Mutations in an antibody Fv against the rice LHP1 chromo domain

The site posed a mixed chemical problem: a binder had to cover nonpolar side chains on strands and a helix while accommodating the lysine and arginine residues beside them. The target was the chromo domain of the probable chromo domain-containing protein LHP1 from Oryza sativa subsp. japonica. All structures and binding effects described here were computed, and none was measured.

Target sequence: NRVHITKIIKPVRFAAAVNNDVQQVSITFKALRSDGQEVMVDDKELKANNPLLLISYYEQCLRYN

Starting Fv: VH: QVQLVQSGAEVKKPGASVKVSCKASGYKEFDIYDNWVRQAPGQGLEWMGWIRSKNGKTDYAQKVQGRVTMTADTSTSTAYMDLRSLRSDDTAVYYCARIYILFGAITGIVWGQGTTVTVSS VL: DIVMTQTPLSLSVTPGQPASISCKSSQSLVDSNGDTQLYWYLQKPGQPPQLLIYEASDRESGVPDRFSGSGSGTDFTLKISRVEAEDVGIYYCMQYLNKRITFGQGTKVEIK

In silico complex, binder last:
């Protein structure tokens, strides 16, 4: 019933920064919500709120089917 | 922020060669295509070719085929464009443009500041 | 190679008025994933090109919403709803369908 992310469509933006000699990377994804809207969400938000969806997406990418 | 820093301006005689460098800062390389694009004074943008750092593969524009060599040094995050047998119509600003590929999708296009190459007698 | 044709090649616009630039490609720019590989750049005097629109209609981060891209297949349009002084420069469409980049000829936009 609540609006939530149902599908990760593709990455659209990649950003990297160096902080104290550690490279920090963020990925912005285009994603589909349950109400049919496309939205932009970053990997940090997906890790916090939809970790299994993100893991499933990465597993798909590794298979290259 | 990723920055592409290019080598400094060059003045060359016809028949000489020039090698322009393009160094990335800020992070390690992903699957990238380093493109080279030039712009003669008062003219539009002209693509010259690309190199894919992952495998060293290149593809060159027909106009420069045979005169250009693009290389990459992944240990220094630096791409190079070597243009030989220079002519006066090679006078241009040369840009590197890096295209990032993640999971088969384009996730970034970053331009260097440009390198002016002047070819004159 | 894919030919990109821009019209007009020059625009002189009264400040605050809209501007529209057309770009036509010699073949469809829709890739096997269904994404349209058409990009719009602004090159301000003395600067490298800066990306405005990717995939025909998606605005790059930090680009004002007065810039919009539309079109599909072979016919594309960049619109500026209200031209401002900082919008002066040369606009290029670029295709990246086959990794062999080609650009339109450029459209010079200036304030009258």
């Amino acid at each position: 019933n609540r609006v939530h992310i149902t599908k990760i469509i593709k990455p659209v933006r990649f950003a990297a920064a160096v902080n104290n000699d550690v490279q920090q990377v963020s990925i912005t994804f285009k994603a589909l919500r349950s109400d049919g809207q496309e939205v932009m969400v970053d990997d940090k938000e997906l890790k916090a709120n939809n970790p299994l969806l993100l893991i499933s997406y990465y597993e798909q990418c590794l298979r290259y089917n | 922020q990723v920055q592409l820093v290019q080598s400094g301006a060059e003045v060359k005689k016809p028949g000489a060669s020039v090698k322009v460098s393009c160094k990335a800062s800020g992070y390690k390389e992903f699957d990238i295509y380093d493109n080279w694009v030039r712009q003669a004074p008062g003219q539009g943008l002209e693509w010259m070719g690309w190199i894919r750092s992952k495998n060293g593969k290149t593809d060159y524009a027909q106009k420069v085929q045979g005169r250009v060599t693009m290389t990459a040094d992944t240990s220094t995050s630096t791409a190079y464009m070597d243009l030989r047998s220079l002519r006066s119509d090679d006078t241009a600003v040369y840009y590197c443009a890096r295209i990032y590929i993640l999971f088969g999708a384009i996730t970034g296009i970053v331009w260097g500041q440009g390198t002016t190459v002047t070819v004159s007698s | 190679d894919i030919v990109m044709t821009q019209t007009p090649l020059s625009l002189s616009v009264t400040p605050g008025q809209p501007a529209s630039i057309s770009c036509k490609s010699s073949q469809s720019l829709v890739d096997s994933n269904g994404d349209t590989q058409l990009y719009w750049y602004l090159q301000k005097p003395g600067q490298p090109p800066q990306l405005l629109i990717y995939e025909a209609s998606d605005r790059e981060s930090g680009v004002p919403d007065r810039f919009s891209g539309s079109g599909s297949g072979t016919d594309f349009t960049l619109k500026i709803s209200r031209v401002e002084a900082e919008d002066v420069g040369i606009y290029y469409c670029m295709q990246y369908l086959n990794k062999r980049i080609t650009f339109g000829q450029g459209t010079k936009v200036e304030i009258k």

Binder residues are marked HC (heavy chain) or LC (light chain) and numbered sequentially along each chain; unmarked residues belong to the target. In the starting model, CDR-H3 lay against the stretch from P11 to F14 and reached the helix at Y57, Y58 and C61. CDR-H1 touched F14 and Q23, while acidic LC residues paired with K10, R13 and K30. Each mutant was built on and compared with the template, meaning the best design up to that point.

1. HC F103L shrank a CDR-H3 side chain that touched P11 and the helix residues Y57, Y58 and C61. The predicted effect was neutral, and the template was kept. The leucine met P11, F29, Y58 and C61, while backbone hydrogen bonds appeared from HC V2 to A16 and HC G26 to Q23. This patch apparently did not require an aromatic ring.

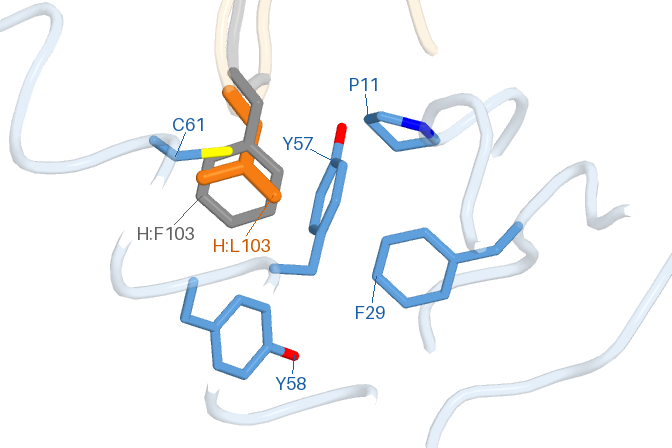
HC F103L near P11, F29, Y57, Y58 and C61, with the old side chain in gray, the new one in orange and target residues in blue. Throughout, dashed lines are the polar contacts of just the one model drawn; the text counts only contacts that most of the models share.

2. LC D58Y replaced a CDR-L2 aspartate that formed a salt bridge with K30. Predicted binding stayed about the same, so the mutation was dropped. The tyrosine hydrogen-bonded to K30 and rested against K30 and M40, and LC Y54 gained contact with R13. These interactions may have offset the lost charge pair.

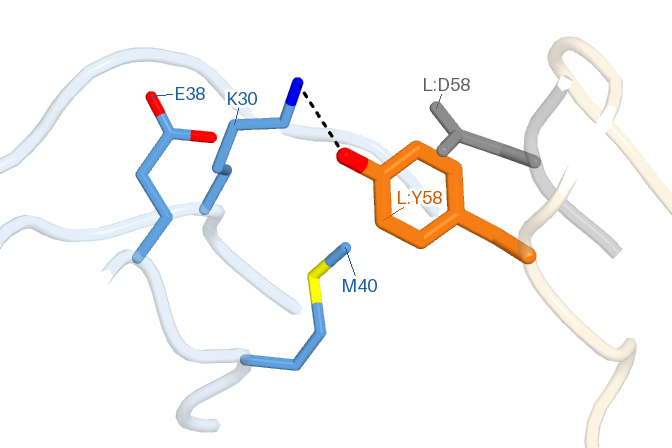
LC D58Y with target residues K30, E38 and M40.

3. HC Y27S/K28L in CDR-H1 was combined with LC E55D in CDR-L2. HC Y27 had touched Q23, HC K28 had no stable partner, and LC E55 had paired with K10. The modelled interaction was essentially unchanged, and the template stood. The serine made a backbone hydrogen bond to Q23, the leucine met F14 and Q23, and the aspartate bridged K10 and K30. Any benefit may have been cancelled by losing the tyrosine ring.

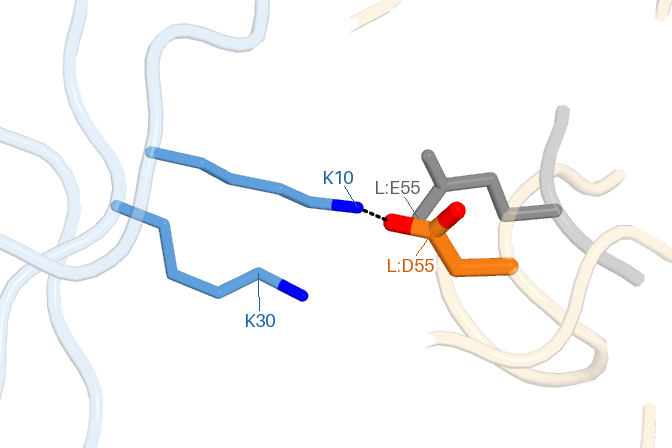
LC E55D with target residues K10 and K30.

4. HC F103L/T107V came with LC S57T. HC F103 had touched P11 and the helix, HC T107 had lain along P11, V12 and R13 with a main-chain hydrogen bond to F14, and LC S57 had no lasting contact. This mutant was predicted to bind far more tightly and became the template. HC L103 kept the old partners, LC T57 remained unengaged, and HC V107 preserved the hydrogen bond while adding packing against F14. Valine has a methyl where threonine has a hydroxyl, which plausibly suited this nonpolar surface, although the combination alone could not assign credit.

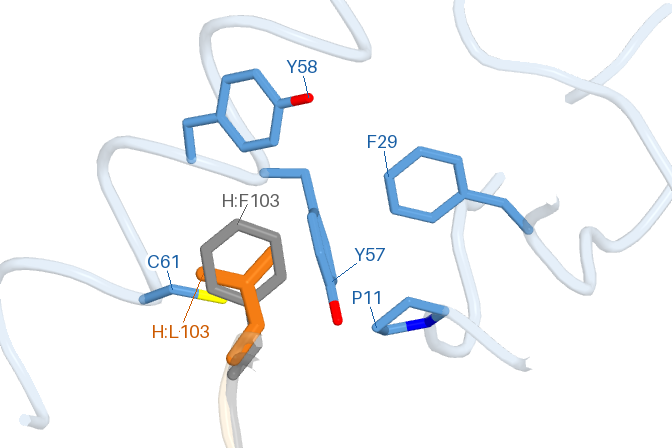
HC F103L with target residues P11, F29, Y57, Y58 and C61.

5. HC L102F enlarged a CDR-H3 residue that rested on I27. The mutation was expected to help and was carried forward. The phenylalanine reached both P11 and I27, while neighboring HC L103 lost its contact with P11. The broader ring probably covered the nonpolar surface between those target residues more completely.

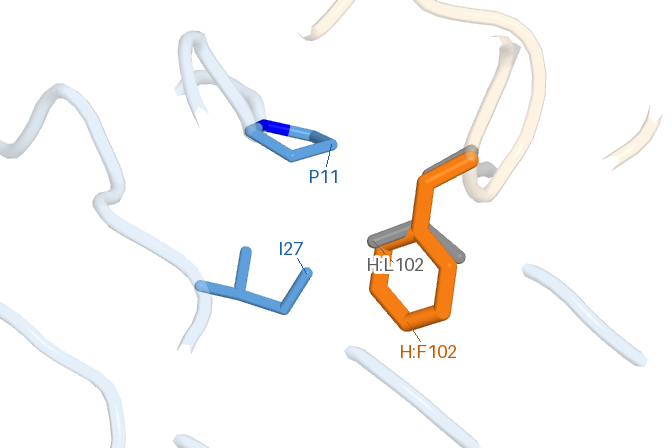
HC L102F with target residues P11 and I27.

6. HC V107Y put an aromatic ring in place of the valine that lay along P11 to F14 and hydrogen-bonded to the F14 backbone. The predicted effect was strongly negative, and valine was retained. No reliable pose emerged, so new contacts could not be assigned. A position held so close to the target strand probably had no room for tyrosine.

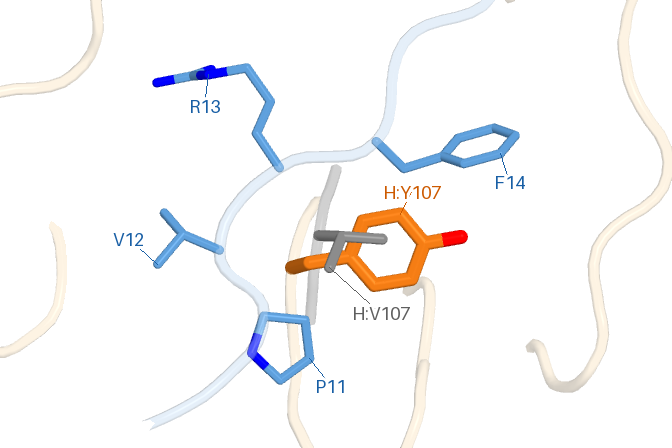
HC V107Y with target residues P11, V12, R13 and F14.

7. LC L29V shortened a CDR-L1 residue with no persistent target contact. It was expected neither to help nor to hurt and was not adopted. The valine also stayed off the target, which likely explained the indifference. Contacts gained elsewhere, from HC Q1 to the A16 backbone and from LC D35 to K10, brought no evident benefit.

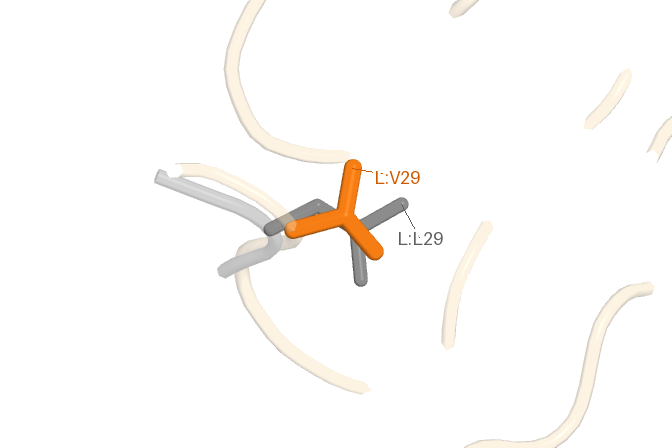
LC L29V, with no target residue near enough to be drawn.

8. HC G108M added a long side chain to a CDR-H3 glycine that only grazed R13 and F14. The modelled interaction got weaker, and glycine stayed. The methionine and HC Y27 both gained packing against F14, and HC F102 reached Y58, so the contacts did not explain the loss. The loop may have needed the small size or backbone freedom of glycine.

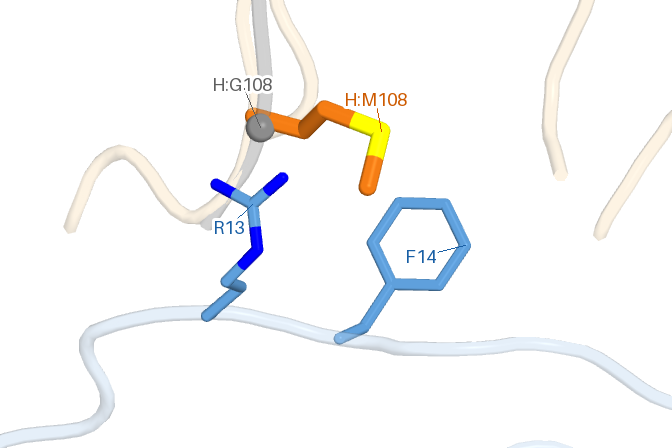
HC G108M with target residues R13 and F14.

9. HC Y27H/Y100L/V107W altered both CDR-H1 and CDR-H3. HC Y27 had touched A16, Q23 and V25, HC Y100 had touched F14, and HC V107 had run along P11 to F14. The mutant was predicted to bind far more weakly and was discarded. It could not be placed on the target with confidence. Crowding by tryptophan would agree with the result for HC V107Y, but the other mutations may have contributed.

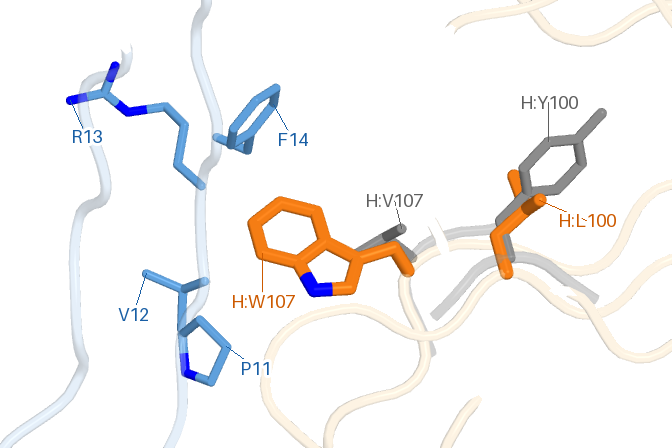
HC V107W/Y100L with target residues P11, V12, R13 and F14, the old binder superimposed on the new pose.

10. HC Y27M/E29L/F30L reworked CDR-H1, where HC Y27 had contacted A16, Q23 and V25, HC E29 had met V25, and HC F30 had spanned F14, V25 and I27. The predicted effect was negative, leaving the template in place. The methionine kept the tyrosine's partners and added F14, but HC L29 disengaged and HC L30 held only F14. Thinner coverage of V25 and I27 may have outweighed new hydrogen bonds elsewhere, though no single mutation could be blamed.

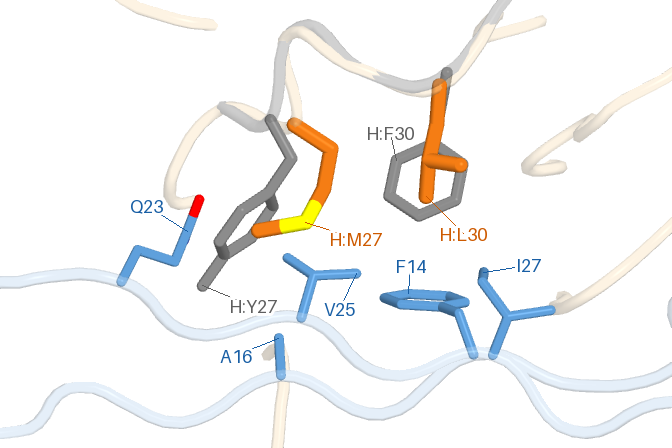
HC Y27M/F30L with target residues F14, A16, Q23, V25 and I27.

11. HC F102S exchanged the ring covering P11 and I27 for a small polar group. The change was expected to hurt and was rejected. Serine scarcely reached either residue, and the salt bridge from LC E60 to R13 disappeared, although HC L103 picked up P11 and F29. Together with the earlier leucine, this suggested that the position favored a large nonpolar side chain.

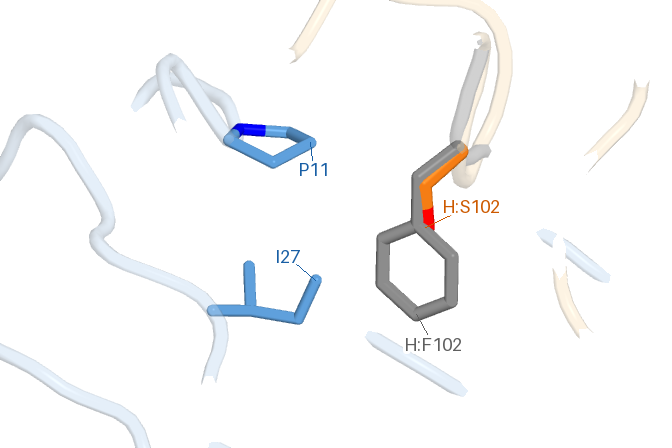
HC F102S with target residues P11 and I27.

12. HC F102L/L103F/V107T restored the starting HC, replacing residues that touched P11 and I27, the helix, and P11 to F14, respectively. The modelled interaction got much weaker, and the template was retained. HC L102 and HC F103 still made nonpolar contacts, but HC T107 neither packed against F14 nor hydrogen-bonded to it, and HC Y27 lost A16 and Q23. Because LC T57 was still present, the earlier gains appeared to rest mainly on CDR-H3.

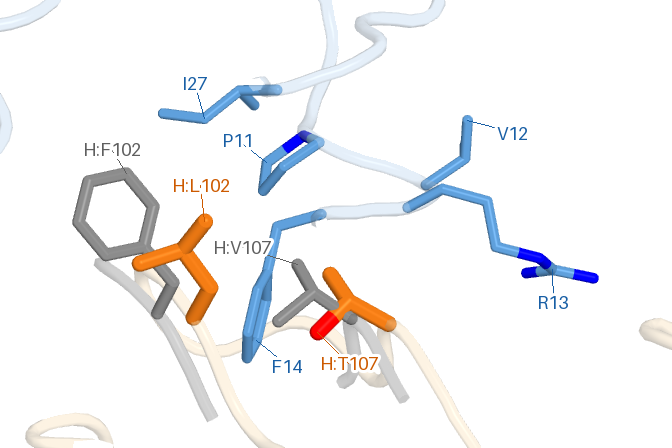
HC V107T/F102L with target residues P11, V12, R13, F14 and I27.

13. LC Y54V trimmed a framework tyrosine that leaned on R13. The mutant was predicted to bind slightly more tightly and became the template. The valine made no stable target contact, and the salt bridge from LC E60 to R13 was lost. These changes did not account for the small gain, but they suggested that both interactions with R13 were dispensable.

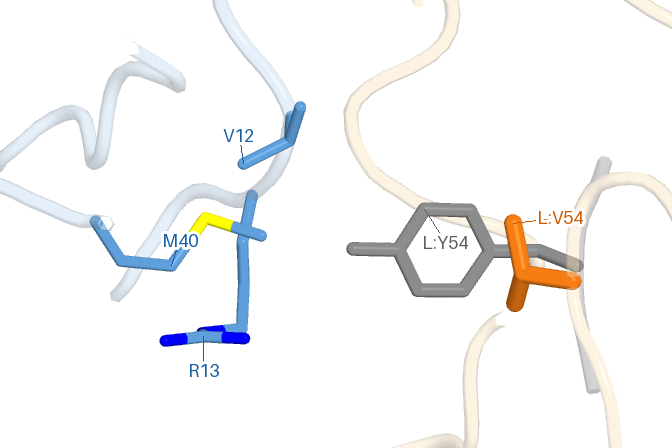
LC Y54V with target residues V12, R13 and M40.

14. HC V107T changed only the valine lying along P11 to F14. The predicted effect was large and negative, so valine remained. Threonine kept the main-chain hydrogen bond but no longer packed against F14. HC V2 also lost F14, and HC Y27 lost A16 and V25. Since valine and threonine are nearly the same size, polarity was the likely cause, perhaps through the cost of burying a hydroxyl. This supported HC T107V as a major source of the gain in mutant 4.

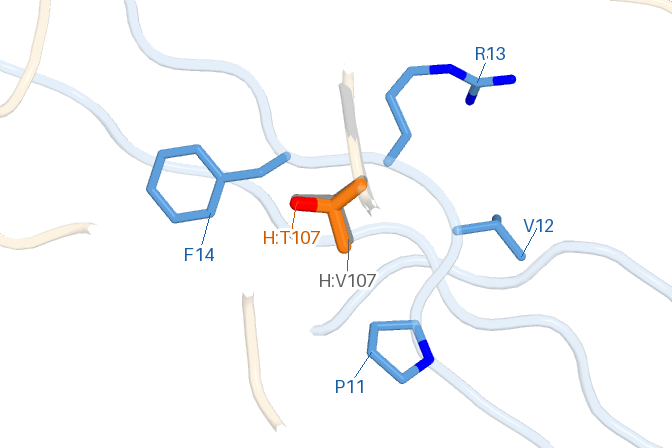
HC V107T with target residues P11, V12, R13 and F14.

15. HC L103F/G108K was joined by LC I101L in CDR-L3. HC L103 had touched Y57, Y58 and C61, HC G108 had brushed F14, and LC I101 had no regular partner. Together the mutations were expected to hurt, and none was kept. The phenylalanine lost Y57, the lysine lay against F14 and hydrogen-bonded to its backbone, and LC L101 stayed unengaged. As with HC G108M, replacing glycine may have strained the loop, but that effect was not isolated here.

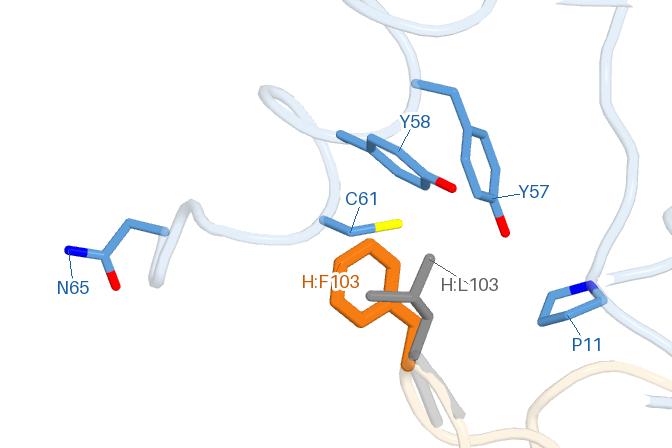
HC L103F with target residues P11, Y57, Y58, C61 and N65.

16. HC E29I removed the charge from a CDR-H1 residue that touched V25. The modelled interaction got neither stronger nor weaker, and glutamate was kept. Isoleucine only skimmed V25 and I27, while hydrogen bonds appeared from HC Q1 to F14 and LC R59 to R13. The position was probably too peripheral to benefit from a nonpolar side chain.

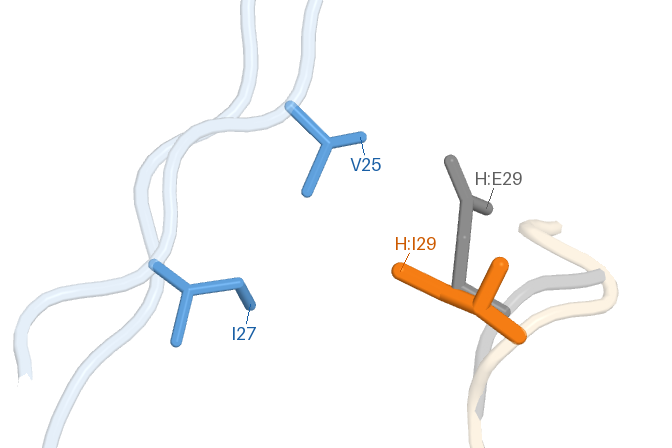
HC E29I with target residues V25 and I27.

17. HC Y100W enlarged a CDR-H3 aromatic residue that rested against F14. This mutant was predicted to bind slightly more weakly and was set aside. Tryptophan still met only F14, while HC Y27 traded V25 for F14 among other small shifts. The larger ring may have disturbed CDR-H1 without adding useful coverage.

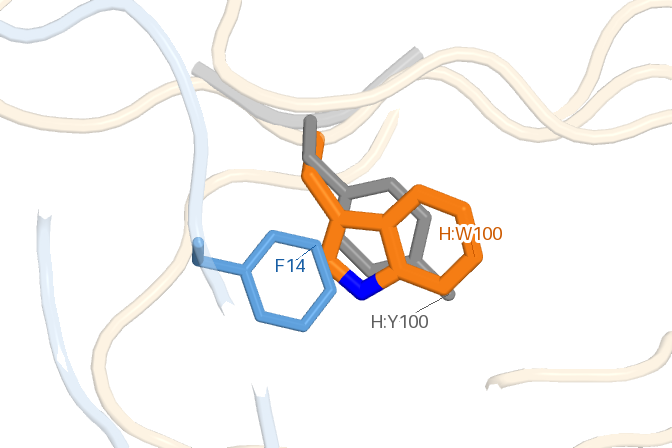
HC Y100W with target residue F14.

18. LC D58N neutralized the CDR-L2 aspartate paired with K30. The predicted effect was negligible, and the template was unchanged. Asparagine made no lasting target contact, and HC Y27 lost Q23. As with tyrosine at this position, the salt bridge seemed expendable, perhaps because water competed for both charges.

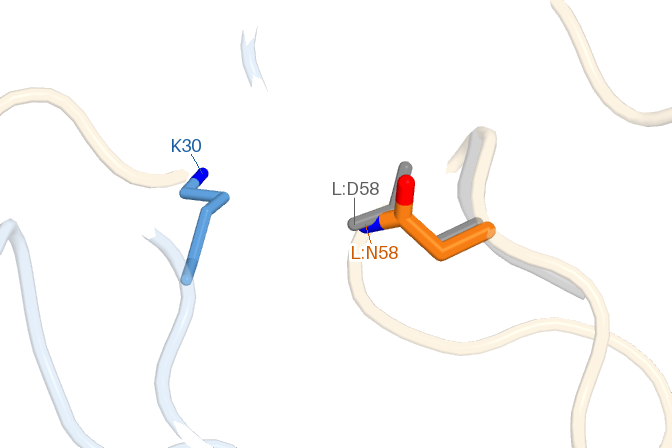
LC D58N with target residue K30.

The best design was mutant 13, which carried HC L102F/F103L/T107V and LC Y54V/S57T. It was predicted to bind far more tightly than the starting Fv, and its interface was modelled with confidence.

Final Fv: VH: QVQLVQSGAEVKKPGASVKVSCKASGYKEFDIYDNWVRQAPGQGLEWMGWIRSKNGKTDYAQKVQGRVTMTADTSTSTAYMDLRSLRSDDTAVYYCARIYIFLGAIVGIVWGQGTTVTVSS VL: DIVMTQTPLSLSVTPGQPASISCKSSQSLVDSNGDTQLYWYLQKPGQPPQLLIVEATDRESGVPDRFSGSGSGTDFTLKISRVEAEDVGIYYCMQYLNKRITFGQGTKVEIK

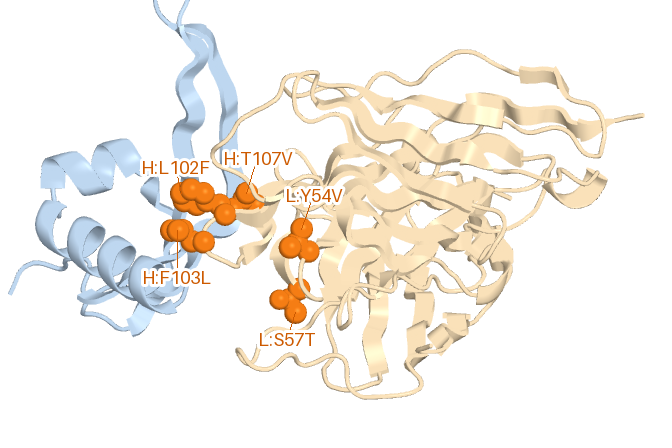
The final complex, with the target in pale blue, the binder in pale orange and side chains that differ from the start as orange spheres.

Overall, the predictions favored a nonpolar CDR-H3 fitted closely to the strand from P11 to F14. The clearest preference was for a compact hydrophobic residue at HC 107, where valine combined packing against F14 with a main-chain hydrogen bond. HC 102 did best with a phenylalanine across P11 and I27. Leucine at HC 103 covered the helix, although on its own it only matched phenylalanine. Glycine was preferred at HC 108, and tyrosine narrowly over tryptophan at HC 100.

Around this core, the aromatic HC Y27 and HC F30 together covered F14, A16, Q23, V25 and I27, though their individual contributions were not isolated. Acidic LC D35 and LC E55 remained paired with K10, but neither charge was ever removed, whereas the salt bridges to K30 and R13 appeared optional. The predictions argued against polar or bulky residues at HC 107, a small polar residue at HC 102, long side chains at HC 108, and an aliphatic reworking of CDR-H1. Added contacts alone were a poor guide, since several mutants gained them without any rise in predicted affinity.